# Fitting a minibinder to a charged face of a Clostridium acetyltransferase

This site on a Clostridium acetyltransferase posed an awkward chemical problem. Glutamates, lysines and arginines surrounded only a little hydrophobic surface, and a binder has to compensate for the water it strips from such groups.

Target sequence: MNLRLAKEKDLNFIIEMITIVKKHMIENDNDQWDEEYPDMETLRRDIINEDLYTIIEENDCMAIIAINKDQAPEYKNVQWKLDDKSPLVVHRLAVNPKFQGKGVAKTIMSFVDEKAKEQNCKSIRLDTYSKNKVAINLYERLGYSIVGEVYFRGKELPFKCFEKIVENFVC

Starting 68-residue minibinder: MSLREVYDYYYDRVMSSDDPEVIREALRELYELIYYEYGYDPNKSFLYSFSLEELKRLFRRLKEDFLD

Folding the sequences together gives this model.
């Protein structure tokens, strides 16, 4: 399993996987994502900005993640435990349901930890919708702490904000 | 014309232009050839939501991803 930067030619495989993920989420009472988001334009922007990583094996997209320094404006109202001016931010993590239970998400989040260390980030920040119980459980098991809530895009429930302090800065 | 020949034909115009429509013209032709060659038919409406810098970045990215 090798995580690499996504290319434009990967986009069809990625969109096919995202379609499957969206259906799976809706079937599990999670409407975080919809027909309008994430869309091909969003993912193409991630690709040209070199933010999007993927695992593709035998023409199947197993997973994606977007990683950058972009914080939603709402993040400035969150009481982050660490005053980090340049945290690493996780967006659009998706794992193909066909490959669930194989440690894919854990492998991806270990790559995020390594990226944070390489870039001398003190912390990693992300958010996920309150209905996304799978993601919430994942982040808690990986050492993330819930530090606040924000509201996006007219969604009725809040997004839980998570923070993890990078090991180099835990002492 | 091959994808590379079309790319080379537009290169200098795209890199020296401040007119987004010049870059959009090049990208429309490149995406037509990509569809023909790779069976991909992307919606091109995104070309009108991308900034000049994003369009130029995409032009360079197509070379890296399809030609290099």
């Amino acid at each position: 399993m090798n995580l690499r930067l996504a290319k434009e030619k990967d986009l069809n495989f990625i969109i096919e996987m995202i379609t499957i993920v969206k259906k799976h989420m809706i079937e599990n009472d999670n409407d975080q994502w919809d027909e309008e988001y994430p869309d091909m334009e969003t993912l193409r922007r991630d690709i040209i900005n070199e933010d999007l990583y993927t695992i593709i094996e035998e023409n199947d997209c197993m997973a994606i993640i977007a990683i950058n320094k972009d914080q939603a404006p709402e993040y400035k109202n969150v009481q982050w435990k660490l005053d980090d001016k340049s945290p690493l931010v996780v967006h659009r993590l998706a794992v193909n349901p066909k490959f669930q239970g194989k440690g894919v998400a854990k492998t991806i989040m270990s790559f995020v930890d390594e990226k944070a260390k390489e870039q001398n980030c003190k912390s990693i920040r992300l958010d996920t919708y309150s209905k996304n119980k799978v993601a919430i459980n994942l982040y808690e098991r990986l050492g993330y702490s819930i530090v606040g809530e924000v509201y996006f895009r007219g969604k009725e429930l809040p997004f839980k904000c998570f923070e993890k302090i990078v090991e180099n800065f835990v002492c | 014309m091959s994808l590379r020949e079309v790319y080379d034909y537009y290169y200098d115009r795209v890199m020296s232009s401040d007119d987004p429509e010049v870059i959009r013209e090049a990208l429309r032709e490149l995406y037509e050839l990509i569809y023909y060659e790779y069976g991909y038919d992307p919606n091109k409406s995104f070309l009108y939501s991308f900034s000049l810098e994003e369009l130029k970045r995409l032009f360079r990215r197509l070379k890296e991803d399809f030609l290099d």

All structures and binding changes described here were computational predictions, not observations.

At the start, the binder's fourth helix ran from target Arg45 and Ile48 across to Lys7, Glu8 and Lys9. Its third helix and the following loop covered target Glu41, Arg44 and Arg45. Each step mutated the working design, meaning the best one so far.

## The amino terminus and the face over Glu8 and Ile48

Taken on its own, threonine in place of Ser2 appeared binding-neutral in the prediction. Neither residue made steady contact with the target from this loop, and serine stayed.

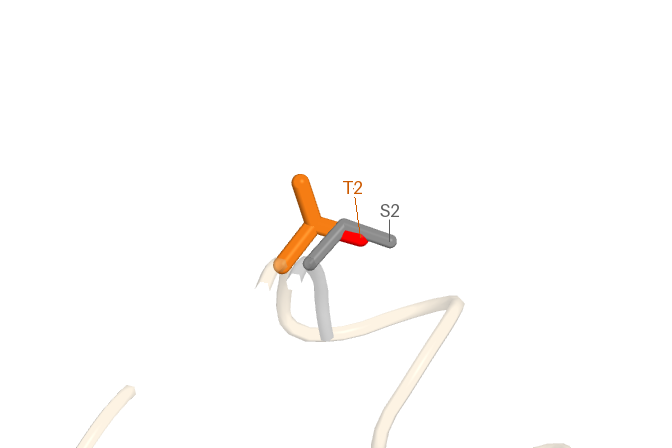
Threonine in place of Ser2, with the old side chain gray and the new orange; target residues, blue in close-ups, were too distant to draw. Only one of the repeated predictions is pictured each time, with dashes for its possible hydrogen bonds; the discussion ignores those that don't recur across predictions.

In terms of predicted binding, phenylalanine in place of Tyr40 with arginine in place of Leu62 was a large setback. Tyr40, in a loop, had touched target Asn12 and hydrogen-bonded to Arg44, while Leu62 on helix 4 had rested against target Glu8. The variant could not be placed reliably, and the lost hydroxyl could not be separated from the added charge as a cause.

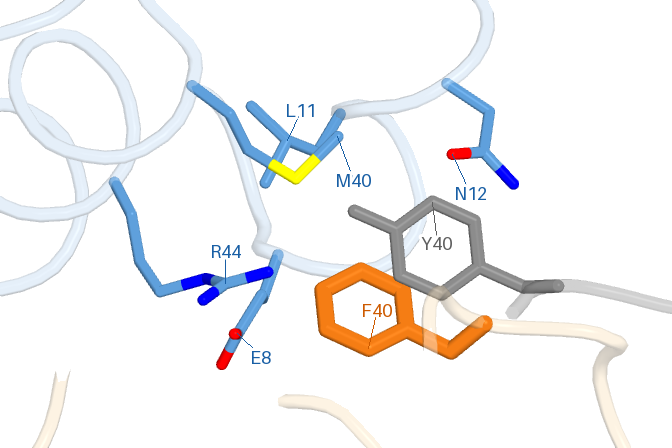
Phenylalanine in place of Tyr40, with target Glu8, Asn12 and Arg44.

Consider tyrosine in place of Ser49 with phenylalanine in place of Leu58. Computed affinity fell sharply. Ser49 on helix 3 had hydrogen-bonded to target Glu41, and Leu58 on helix 4 had lain against target Arg44 and Ile48. No convincing binding mode remained, perhaps because one or both rings crowded the interface.

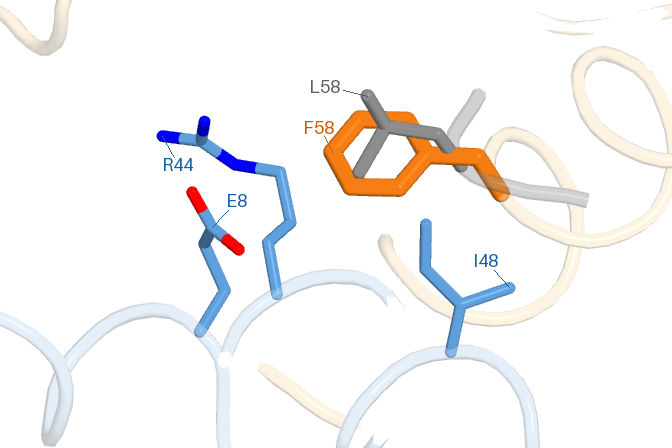
Phenylalanine in place of Leu58, with target Glu8, Arg44 and Ile48.

By itself, valine in place of Arg61 was predicted to leave binding about the same. This helix 4 arginine had formed a salt bridge with target Glu50 and a hydrogen bond to the Ala6 backbone; valine leaned on target Ile48 instead. Hydrophobic contact apparently offset the polar losses, and the mutation was not kept at this step.

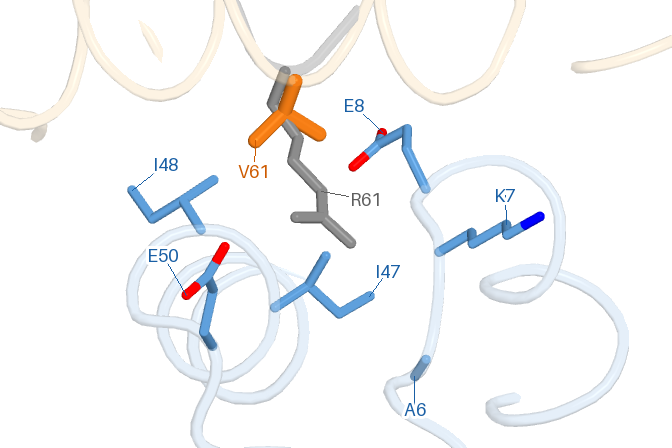
Valine in place of Arg61, with target Ala6, Ile48 and Glu50.

## The end of helix 4 and the Tyr40 loop

For modelled binding, asparagine in place of Asp65 with arginine in place of Phe66 fell far behind the working design. Asp65 had lain against target Lys7 and Glu8, hydrogen-bonding to the Glu8 backbone and, through its own backbone, to Lys9. Phe66 had covered target Glu8 and Lys9. The variant had no dependable placement; a more positive helix end beside those lysines may have contributed, as may the missing ring.

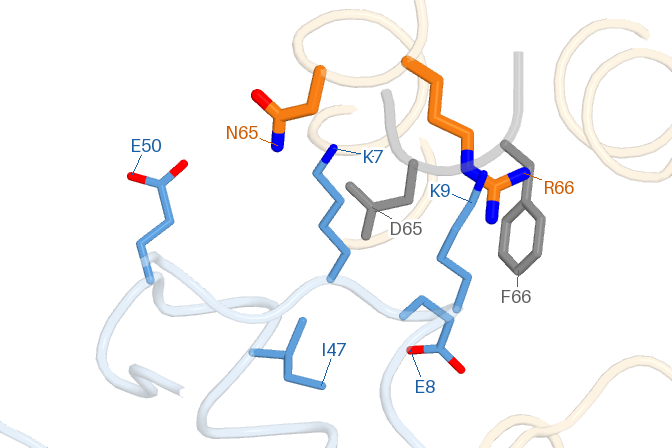
Asparagine in place of Asp65 and arginine in place of Phe66, overlaid on the earlier pose beside target Lys7, Glu8 and Lys9.

Take phenylalanine in place of Asp65. Relative to the working design, predicted affinity was greatly lowered, and the bound arrangement became uncertain. A phenyl ring cannot reproduce aspartate's hydrogen bond to the target Glu8 backbone, which suggested that a small polar side chain suited this spot.

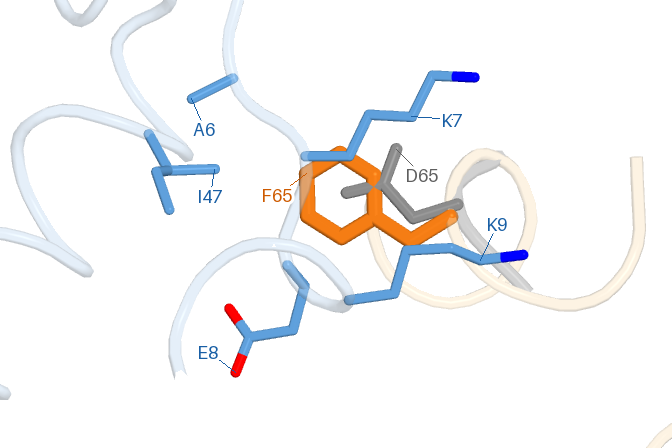
Phenylalanine in place of Asp65, overlaid on the earlier pose beside target Lys7, Glu8 and Lys9.

Taken together, histidine in place of Tyr40 and aspartate in place of Leu62 appeared to disfavor binding strongly in the prediction. No trustworthy complex emerged. Histidine might not have matched tyrosine's reach to target Asn12 and Arg44, and aspartate would have put an acid where leucine met target Glu8. Neither mutation was tested alone.

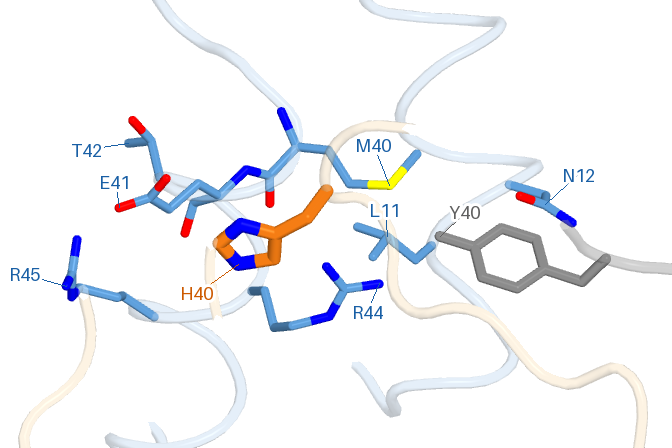
Histidine in place of Tyr40, overlaid on the earlier pose near target Asn12, Glu41 and Arg44.

## Along the target from Glu41 to Glu50

In terms of computed binding, glutamate in place of Phe46 was a setback. The helix 3 ring had lain across target Glu41 and Arg44, whose side chains offer nonpolar stems beneath their charged tips. The variant's position was unresolved, but glutamate probably gave up that packing and brought a like charge toward Glu41.

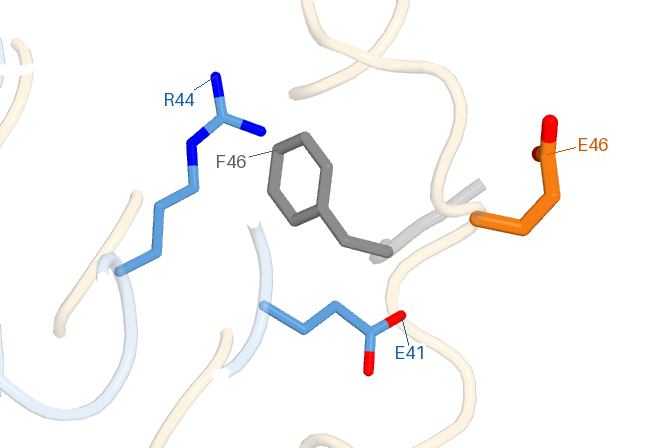
Glutamate in place of Phe46, with target Glu41 and Arg44.

Consider aspartate in place of Glu54, on helix 4. Predicted affinity was lowered. Both acids formed a salt bridge with target Arg45, but only glutamate also packed against Arg45 and Ile48. Its extra methylene therefore seemed to supply something that charge alone did not.

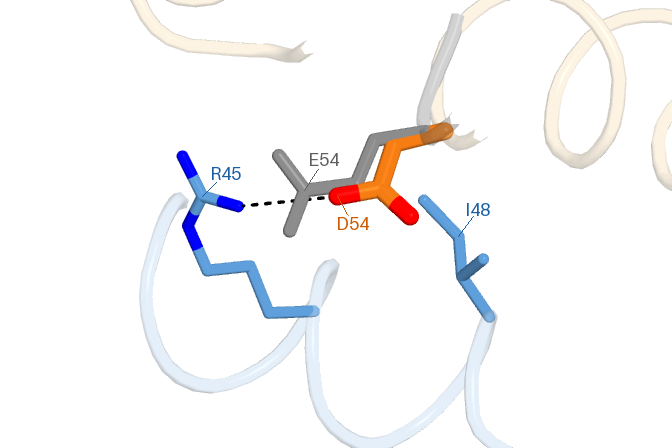
Aspartate in place of Glu54, with target Arg45 and Ile48.

Taken on its own, lysine in place of Glu64 appeared neutral for modelled binding. The helix 4 glutamate had sat near the like charge of target Glu50, and lysine turned that into a salt bridge. Exposed ion pairs often gain little over hydration, which may explain the flat result. The starting sequence remained the working design.

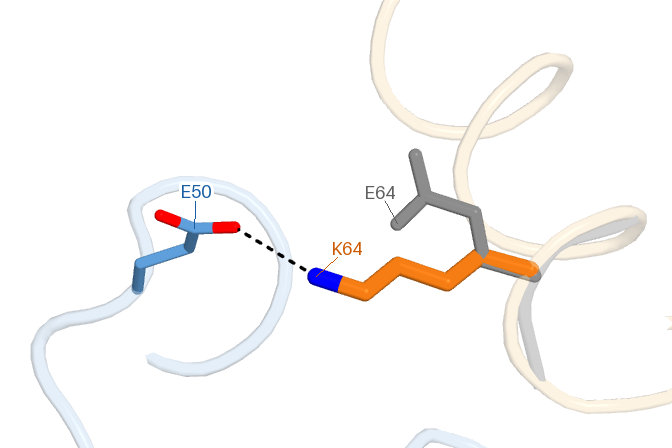
Lysine in place of Glu64, with target Glu50.

As for predicted binding, tryptophan in place of Leu58 was a large loss. Leucine had fitted against target Arg44 and Ile48, whereas the variant found no well-defined seat. The space probably could not hold an aromatic ring, a reading consistent with the earlier pair that included phenylalanine here.

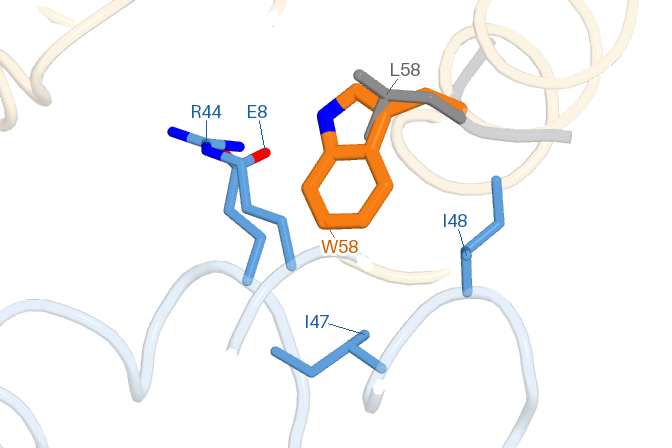
Tryptophan in place of Leu58, with target Glu8, Arg44, Ile47 and Ile48.

Now take arginine in place of Ser49 with arginine in place of Glu64. Computed affinity was raised, and the pair entered the working design. Arg49 kept the backbone hydrogen bond to target Arg45 and replaced serine's hydrogen bond to Glu41 with packing and a salt bridge. Arg64 paired with target Glu50, removing the like-charge approach. Binder Arg61 also gained packing against Glu50 and a hydrogen bond to the target Ile48 backbone. Matching the target's acids plausibly helped, though neither mutation could be credited alone.

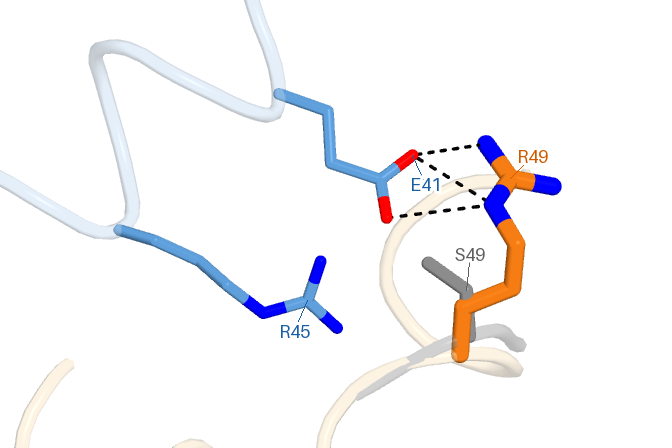
Arginine in place of Ser49, with target Glu41 and Arg45.

As a lone mutation in this new background, glutamate in place of Phe46 was predicted to disfavor binding strongly. Without the ring over target Glu41 and Arg44, the binder again lacked a reliable placement. The added salt bridges apparently could not stand in for that packing.

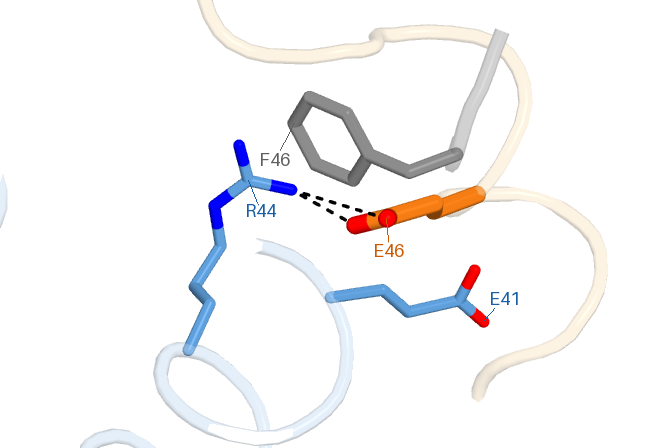
Glutamate in place of Phe46, beside target Glu41 and Arg44.

## The binder's loops and the contacts of helices 3 and 4

In terms of modelled binding, alanine in place of Pro42 was neither a gain nor a loss. Neither loop residue touched the target consistently. Elsewhere, binder Arg64 gained a hydrogen bond to the target Ala6 backbone, while binder Leu58 lost contact with target Arg44. Proline was retained.

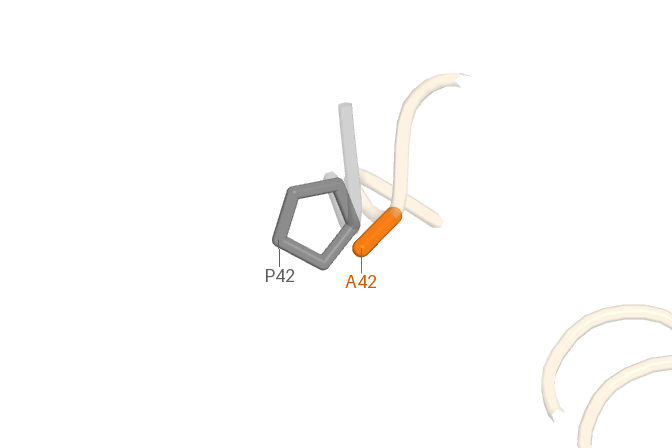
Alanine in place of Pro42, with no target residue near enough to draw.

Consider again valine in place of Arg61. Predicted affinity rose greatly, and the mutation was carried forward. Arginine had packed against target Ile48 and Glu50, hydrogen-bonding to the former's backbone and pairing with the latter's charge; valine kept only the packing on Ile48. Why had the same mutation been neutral before? One inference was that binder Arg64 now satisfied Glu50, making a neighboring arginine redundant and a compact hydrophobic residue more useful. Binder Arg49 had arrived at the same time, however, so that link was not isolated.

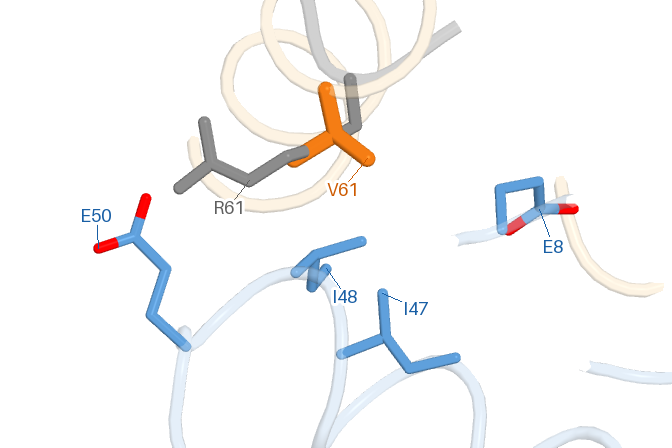
Valine in place of Arg61, with target Glu8, Ile47, Ile48 and Glu50.

Taken as a pair, tyrosine in place of Arg49 and tyrosine in place of Asp65 appeared highly unfavorable for computed binding. Arg49 had paired with target Glu41, and Asp65 had held the target's Lys7 to Lys9 segment. The new contacts could not be assigned with confidence. The result echoed earlier variants with rings at either position, without showing which mattered more.

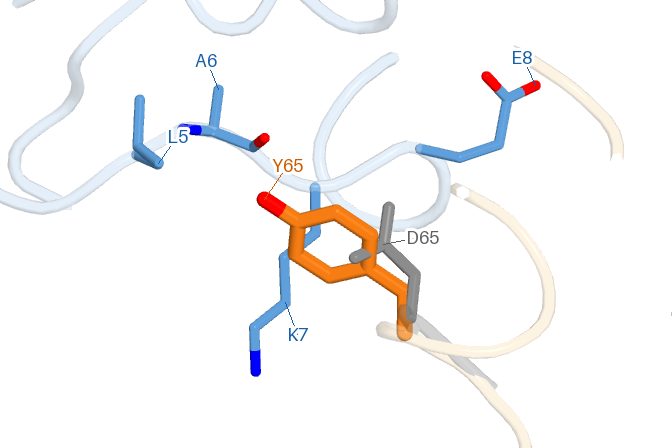
Tyrosine in place of Asp65, overlaid on the earlier pose near target Leu5, Ala6, Lys7 and Glu8.

## The scaffold around the interface

For predicted binding, threonine in place of Ser51 was level with the working design. Although this loop position adjoined the binder's interface residue Phe50, neither side chain steadily engaged the target, and serine stayed.

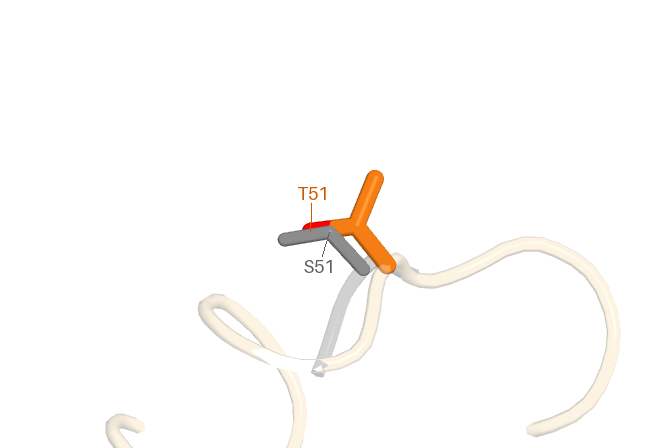
Threonine in place of Ser51, with no target residue close enough to show.

Consider alanine in place of Leu33, on helix 2. Modelled affinity was raised, and the mutation was kept. Neither residue had a lasting contact with the target, and binder Tyr40 lost its packing against target Asn12. The contacts did not explain the gain.

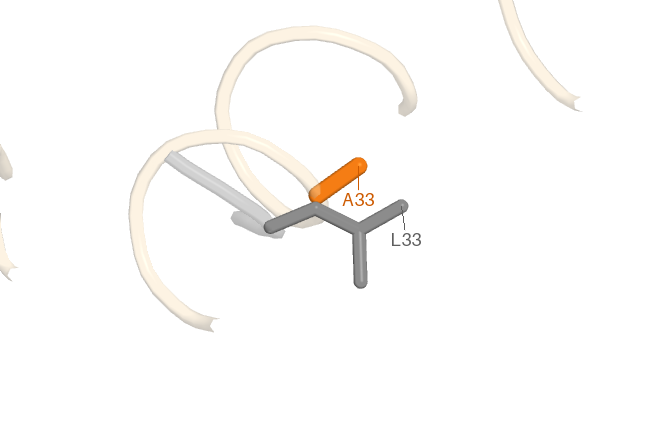
Alanine in place of Leu33, with no target residue within drawing range.

## The whole interface

The best design carried alanine in place of Leu33, arginine in place of Ser49, valine in place of Arg61 and arginine in place of Glu64. It was predicted to bind far better than the start, with a confidently modelled interface.

Final sequence: MSLREVYDYYYDRVMSSDDPEVIREALRELYEAIYYEYGYDPNKSFLYRFSLEELKRLFRVLKRDFLD

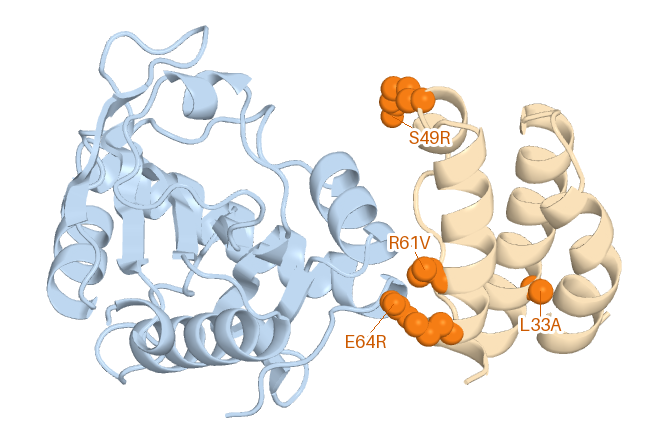
The final complex, with the target pale blue, the binder pale orange and the side chains changed from the start as orange spheres.

The predictions favored nonpolar cover over target Ile48 and the stems of the charged residues. That meant an aromatic ring at binder position 46, leucine at 58, and valine at 61 once the new arginines were present. Binder Phe50 spanned target Glu41, Arg44, Arg45 and Ile48, but was never varied.

Around that patch, they favored long side chains of complementary charge: arginines at binder positions 49 and 64, tested together, for target Glu41 and Glu50, and glutamate at 54 for target Arg45. Near target Glu8, they favored keeping the binder's Asp65, which hydrogen-bonded to the target backbone. Binder Tyr40, by then hydrogen-bonded to Glu8, and the hydrophobic Leu62 and Phe66 also seemed worth preserving, though that evidence came only from paired mutations.

The changes to avoid, by these predictions, were aromatic bulk at binder positions 58 and 65, an acid at 46, and a shorter acid at 54.